Researcher: This site on an SRPBCC family protein from Roseobacteraceae is mostly greasy: leucines, prolines, alanines and aromatic rings, along with a lysine and an arginine. A binder has to cover that nonpolar surface while accommodating the positive charges.

The target is: MGADAISGPKAVVTGTAHGALAEVWERFVFVELPDVFPNPKGPIPAVVAVEDQDGRWDTVGRSRTVVLADGMRVHEEITHSNPTGGAPAQGRAEFGYTVSNFTGPLSWLVREAHGTWVFEDQGPDTHITWTYQFCPTHTLARPLAAAIIMLFWQRYMRDGMQNVTRITGQSKTQTGSGSATPRTA

The starting minibinder, of 92 residues, is: MPTVTLEGDAADAGRLAEELERYLRENPGAAFLFEAEITLRDAATGESKVLKLRWLAASEEDLEDLIEFVRILAAEGVAGLRYRVTIERRPQ

Predicted starting complex, target first:
Amino acid sequence: MGADAISGPKAVVTGTAHGALAEVWERFVFVELPDVFPNPKGPIPAVVAVEDQDGRWDTVGRSRTVVLADGMRVHEEITHSNPTGGAPAQGRAEFGYTVSNFTGPLSWLVREAHGTWVFEDQGPDTHITWTYQFCPTHTLARPLAAAIIMLFWQRYMRDGMQNVTRITGQSKTQTGSGSATPRTA
Amino acid sequence: MPTVTLEGDAADAGRLAEELERYLRENPGAAFLFEAEITLRDAATGESKVLKLRWLAASEEDLEDLIEFVRILAAEGVAGLRYRVTIERRPQ
């Protein structure tokens, strides 16, 4: 397709959630982003809200607005998902998304970004890989912009992955209650 | 609580990194408030934009990351950089 394939910095983080793929995926598609990114990392602010999300985060074309603590907003849109609504098959689930319409200071540095989450069955556990690639606005004069993204964004992603694995996994308890996905008050 | 403020531009950034390392070594528990403005200029259009950075580094890991970031600023020699670092020291 006639896209401008822009090669920019890429970051990858991995984690392991203690839970079966189907349960981990179901919890993930309902995760609250402020719980995933509650803290800033260097110049990158925490997520404080999500707006305009309607339903599960696993349907191509769904979009949302992510609101950051400094007032910055970004637009996210799902570009592929397998499964689309439902449970994973064949030991794997994944989705991809774009990030665009940055407002505030990052709009000068980043035109858009592309993310991919891959979930793979690993016996009693689920292995998760999150890949994120930036498409810079103009590239040659500002290796500083790339350094800010790679130095701090990688750590922000690692913290987020730690939160995702905690949120989507089962706690280690002696109660024997098994996994539950309650959103009870 | 006494505070120390360090200011400068890209030419000063290498010294800043050395000073921050010294302060961290001598003052366990210090926190650094890093503020910077970077003026980005598009040569084709003449348009200028200011990138403002502000973050508080208080954990050992955050302080080490900030110092490494300052070293990157020094190595790149960003002409439009102005910074201020405020160091809050805790009494022993």

How do they meet?

Modeller: Every structure and change in binding here is a computational prediction, not an observation. The binder's second and third strands lie against target P43, P105, W108, L109 and L144, while its second helix reaches from target P143 to R155.

Researcher: The first round mutates that helix with I72R/E76V. What happens?

Modeller: By the model, the pair is more likely to bind, and it becomes the current lead. Binder I72 rested on target A147, whereas R72 lies against target L151. Binder E76 met target P143, and V76 just brushes P143 and A147. Removing an acid from a nonpolar patch may help, as may arginine's longer reach, but neither mutation is tested alone.

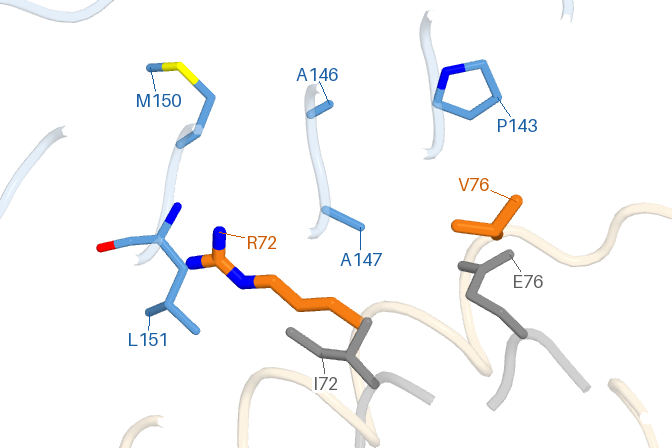
I72R/E76V near target P143, A147 and L151, with old side chains gray, new ones orange and target residues blue. In every panel, a dashed line is a polar contact in that particular model; the text follows the consensus of the predictions, so the two can differ.

Researcher: What about G77N, in a binder loop?

Modeller: The predicted chance of binding is about the same, so the current lead keeps glycine. Neither residue makes lasting contact with the target, which may explain the indifference.

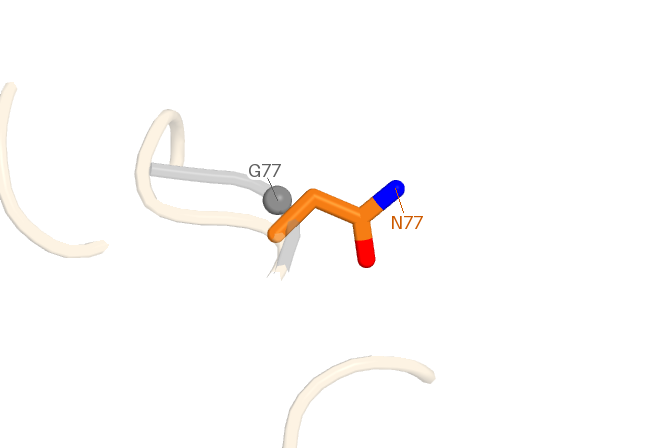
G77N, with no target residue close enough to draw.

Researcher: And R72I/G77P?

Modeller: That design is far less likely to bind, by the model. Binder R72 had touched target L151, but the variant cannot be placed reliably. Proline may constrain a loop that glycine left flexible, though its effect cannot be separated from the return to isoleucine.

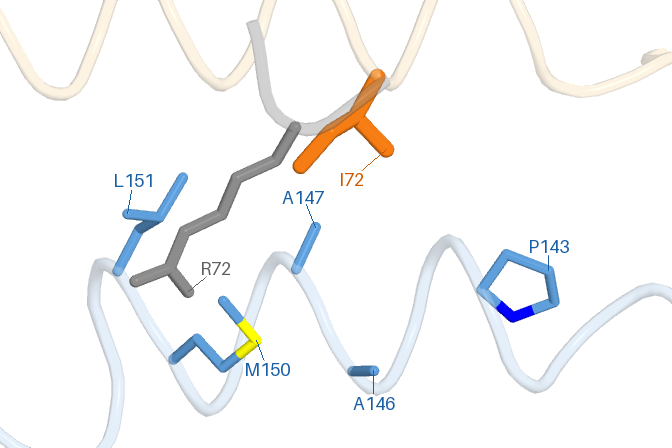
R72I beside target A147, M150 and L151.

Researcher: How does V76Y fare?

Modeller: Binding becomes less likely in the prediction. Tyrosine sits more fully against target P143 than valine did, and binder L51 and F69 gain contact with target L144, while binder L40 loses target L140. The bulky ring may shift how the binder sits. Added contact need not mean a better fit.

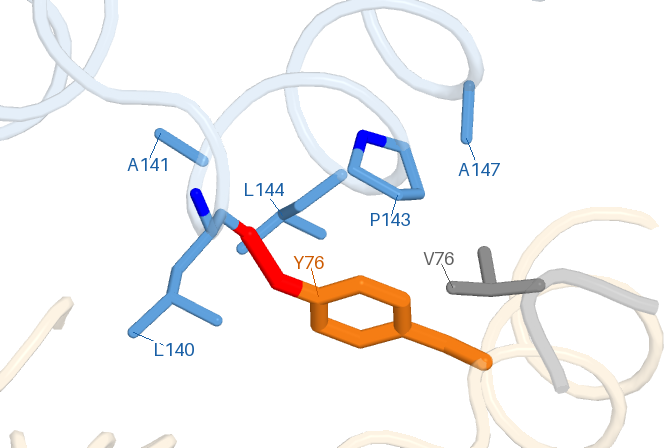
V76Y near target P143, L144 and A147.

Researcher: On the third strand, what does K49L do?

Modeller: The model makes it much less likely to bind. Binder K49 lies against target W108, and with leucine no dependable arrangement emerges. Lysine can offer an aromatic ring both a hydrocarbon chain and a positive charge, so greasiness alone may be insufficient here.

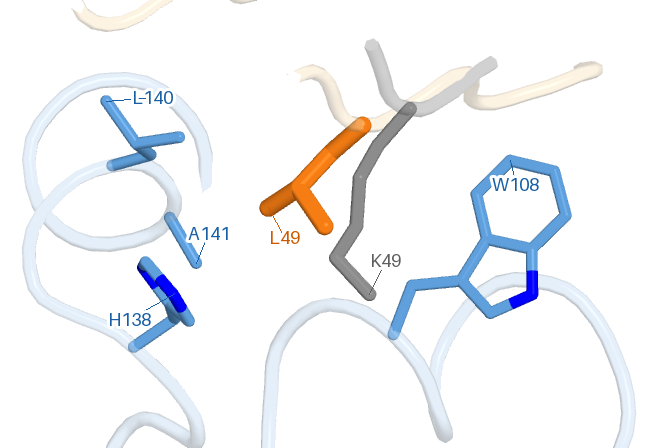
K49L with target W108, H138 and L140.

Researcher: And L53V, along the same strand?

Modeller: Predicted binding is far less likely. Binder L53 meets P43 in a target loop, while the valine variant has no trustworthy placement. Valine is one carbon shorter and may fail to reach that proline, however well it suits a strand.

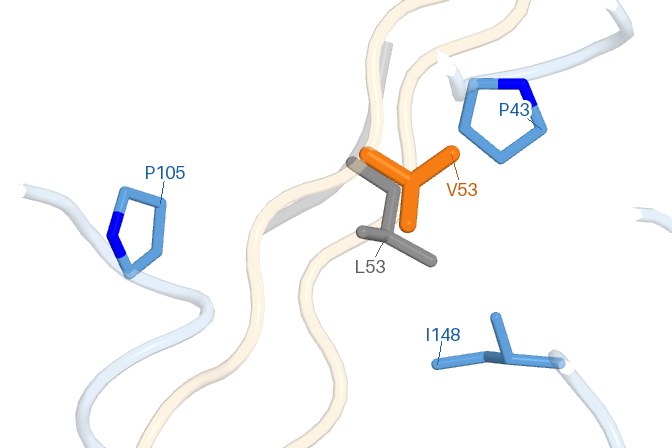
L53V near target P43, P105 and I148.

Researcher: What comes of K49E?

Modeller: It is far less likely to bind, by the model, and its contacts cannot be read with confidence. Glutamate puts a negative charge where lysine met target W108. Both leucine and glutamate remove the positive charge, suggesting that it matters, although lysine's length may matter too.

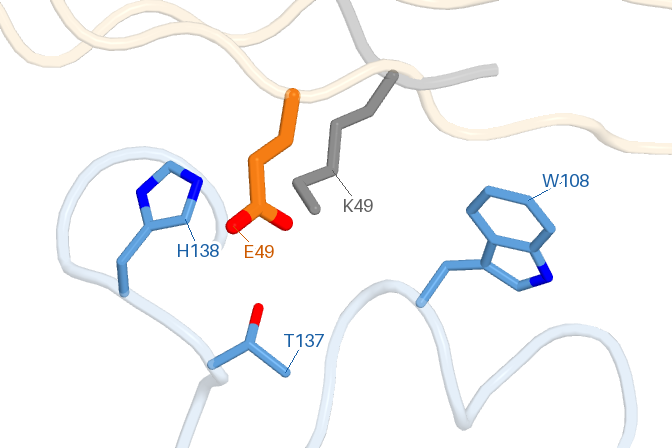
K49E beside target W108, T137 and H138.

Researcher: Suppose the helix takes R72H.

Modeller: The modelled likelihood of binding drops sharply. Histidine keeps arginine's contact with target L151 and adds target A147, and binder F69 also reaches L151. These contacts do not explain the loss. Perhaps a short, mostly neutral ring cannot replace a long, charged chain.

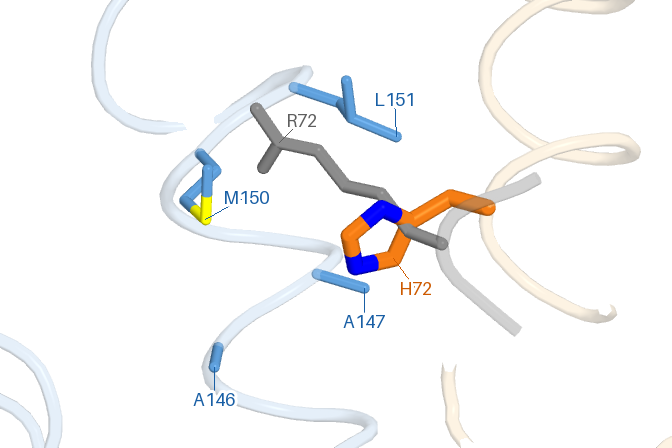
R72H near target A147, M150 and L151.

Researcher: What about L40Y/D42T, on the second strand?

Modeller: Together they leave the design much less likely to bind in the model. Binder L40 touched target W108 and L140, and binder D42 also met L140. The variant finds no convincing position. Tyrosine might crowd the space, but replacing the aspartate could also be responsible.

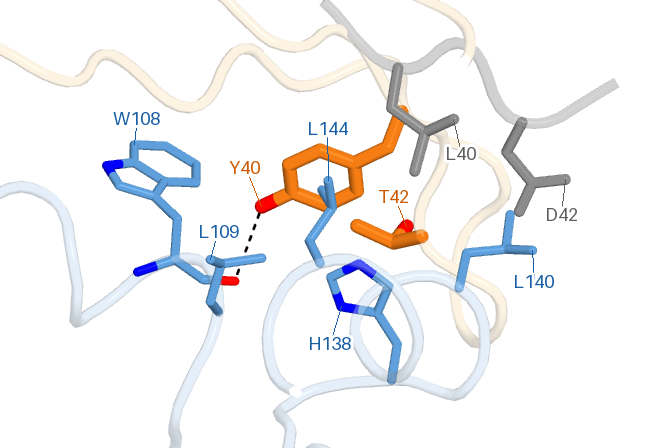
L40Y/D42T among target W108, L140 and L144.

Researcher: And E61R/R72K?

Modeller: Binding is predicted to be far less likely, with no reliable complex. Binder E61 formed salt bridges with target K41, R155 and R158, so an arginine there would probably be repelled. Exchanging binder R72, which lay against target L151, may add to the cost.

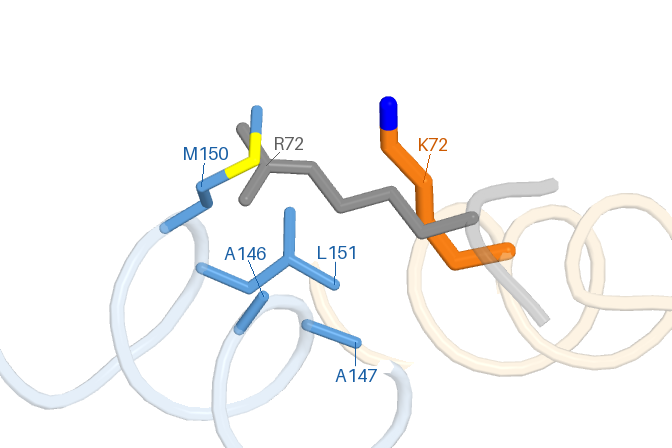
R72K with target A147, M150 and L151.

Researcher: How does L51W/E61Q turn out?

Modeller: By the model, it is much less likely to bind, and its placement is uncertain. Binder L51 nestled among target P105, W108 and L109, where tryptophan may be too large. Glutamine retains the shape of binder E61 but lacks the charge for its salt bridges. Either change could matter.

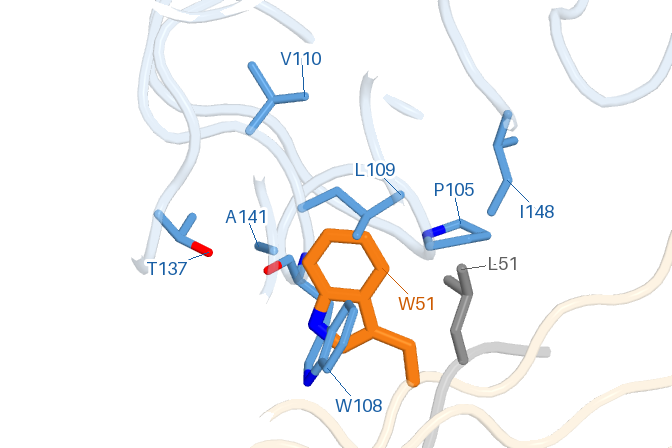
L51W laid onto the earlier design's pose, near target P105, W108 and L109.

Researcher: What does L16V do in the binder's first helix?

Modeller: It makes binding more likely, by the model, and joins I72R/E76V in the current lead. Neither leucine nor valine has a steady contact with the target. Elsewhere, binder V76 gains target L144 and binder L40 loses target L140. A small adjustment within the binder's fold is plausible, but the contacts do not establish the cause.

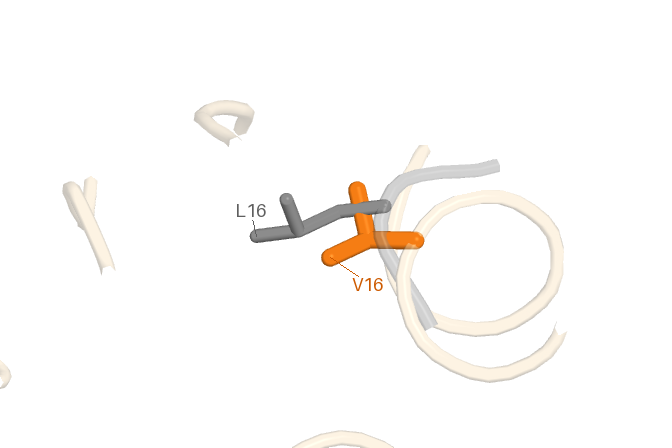
L16V, with no target residue within drawing range.

Researcher: Back on the third strand, what about K52P?

Modeller: That variant is far less likely to bind in the prediction. Both residues only graze target P105. Binder V76 loses target P143, while binder D42 gains target H138 and binder F69 gains target L144 and A147. Proline lacks a backbone hydrogen bond donor, so it may distort the strand carrying binder L51 and L53.

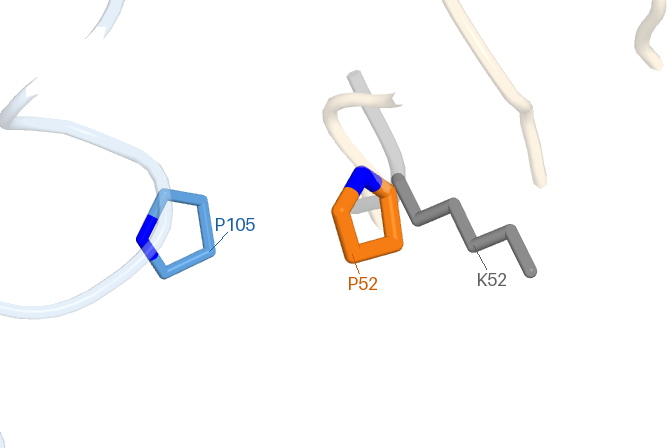
K52P beside target P105.

Researcher: And V50T/R72I?

Modeller: The computed chance of binding falls steeply. Threonine skims target W108 as valine did, and isoleucine meets target A147 and L151 as arginine does in the current lead. However, binder L53, D65 and V76 lose their close fit against target P43, R155 and L144, respectively. The result agrees with a preference for arginine, without isolating it.

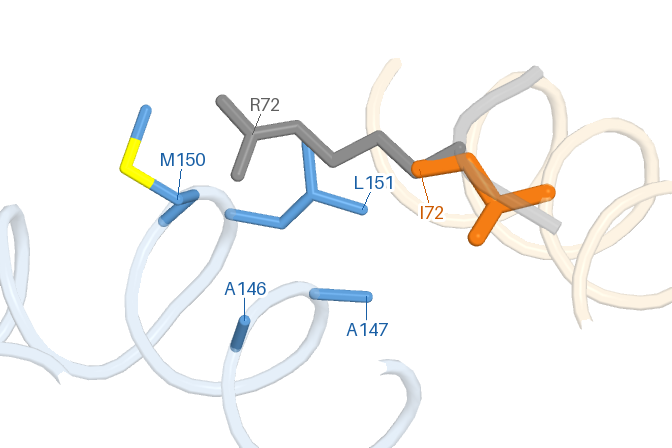
R72I near target A146, A147 and L151.

Researcher: What follows from W55V/E61Q?

Modeller: The model finds it much less likely to bind and settles on no dependable arrangement. Binder W55 spanned target G42, P43 and F152, an area valine could hardly cover. Glutamine also gives up the charge that paired with target K41 and R155. Their shares of the loss are unknown.

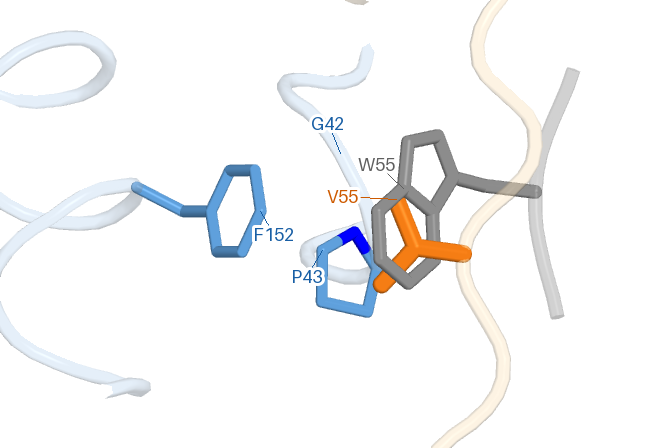
W55V laid onto the earlier design's pose, with target G42, P43 and F152.

Researcher: How about L51F/R72K?

Modeller: This pair is far less likely to bind, by the model. Phenylalanine keeps target W108 and L109 but trades P105 for A141 and L144. Lysine keeps target L151 and loses A147. Binder L53, D65 and V76 again lose their close contacts. The larger ring may displace the strand, or lysine may substitute poorly for arginine.

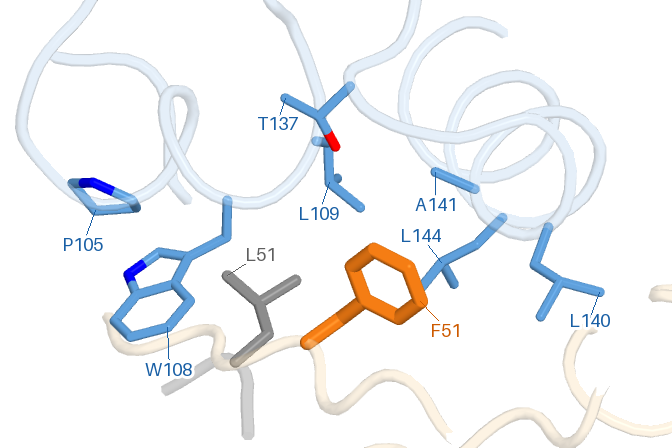
L51F among target P105, W108, L109 and L144.

Researcher: What does E21R/L40V give?

Modeller: A design that is less likely to bind in the model. Binder position 21, in the first helix, has no stable target contact with either charge. Binder V40 still touches target W108 and L144, as leucine did, but binder V76 loses L144. A looser fit from the shorter side chain is possible, as is an indirect effect of the charge reversal.

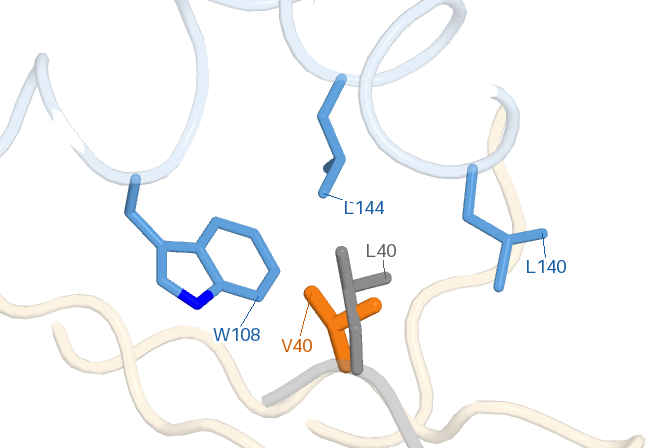
L40V near target W108, L140 and L144.

Researcher: And K49D/R72Y?

Modeller: Predicted binding becomes far less likely, and the binder cannot be positioned with confidence. Binder K49 had met target W108, and binder R72 target A147 and L151. Both long, positive side chains are gone, and the single mutations at these positions suggest that either loss could hurt.

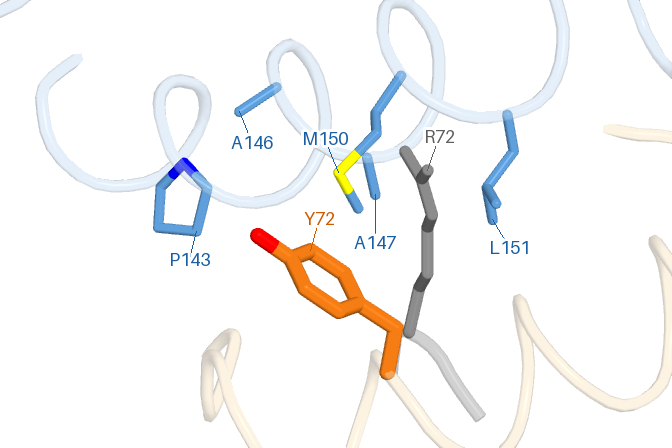
R72Y beside target A147, M150 and L151.

Researcher: Which design comes out best overall?

Modeller: The one carrying L16V/I72R/E76V. By the model, it is far more likely to bind than the starting design, and its interface is confidently predicted.

Its sequence is: MPTVTLEGDAADAGRVAEELERYLRENPGAAFLFEAEITLRDAATGESKVLKLRWLAASEEDLEDLIEFVRRLAAVGVAGLRYRVTIERRPQ

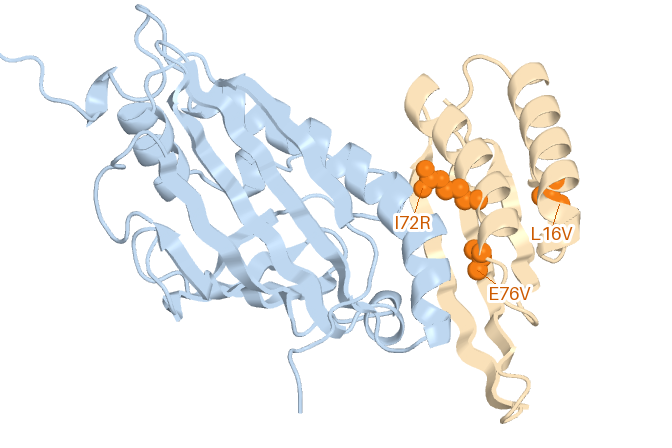
The final complex, with the target pale blue, the binder pale orange and side chains that differ from the start as orange spheres.

Researcher: So what does this target want from a binder?

Modeller: The predictions favor a closely fitted nonpolar face with particular charges around it. On the binder's strands, that means aliphatic I38 and L40 against target L144, L51 among target P105, W108 and L109, and L53 reaching target P43. The broad ring of binder W55 covers target G42, P43 and F152, while binder K49 lays a long, positive chain against target W108.

On the binder's second helix, the favored design has acidic E61 paired with target K41 and R155, and D65 also paired with R155. Binder F69 meets target I148 and F152, binder E68 and R72 rest on target L151, and compact binder V76 sits by target P143 and L144. Binder I38, D65, E68 and F69 are never mutated, so their roles rest on modelled contacts alone. Away from the interface, valine is preferred to leucine at binder position 16.

Single mutations in the binder argue against leucine or glutamate at 49, proline at 52, valine at 53, histidine at 72 and tyrosine at 76. With less certainty, because the changes come in pairs, the predictions also disfavor resizing L40, enlarging L51, shrinking W55 and removing the negative charge of E61.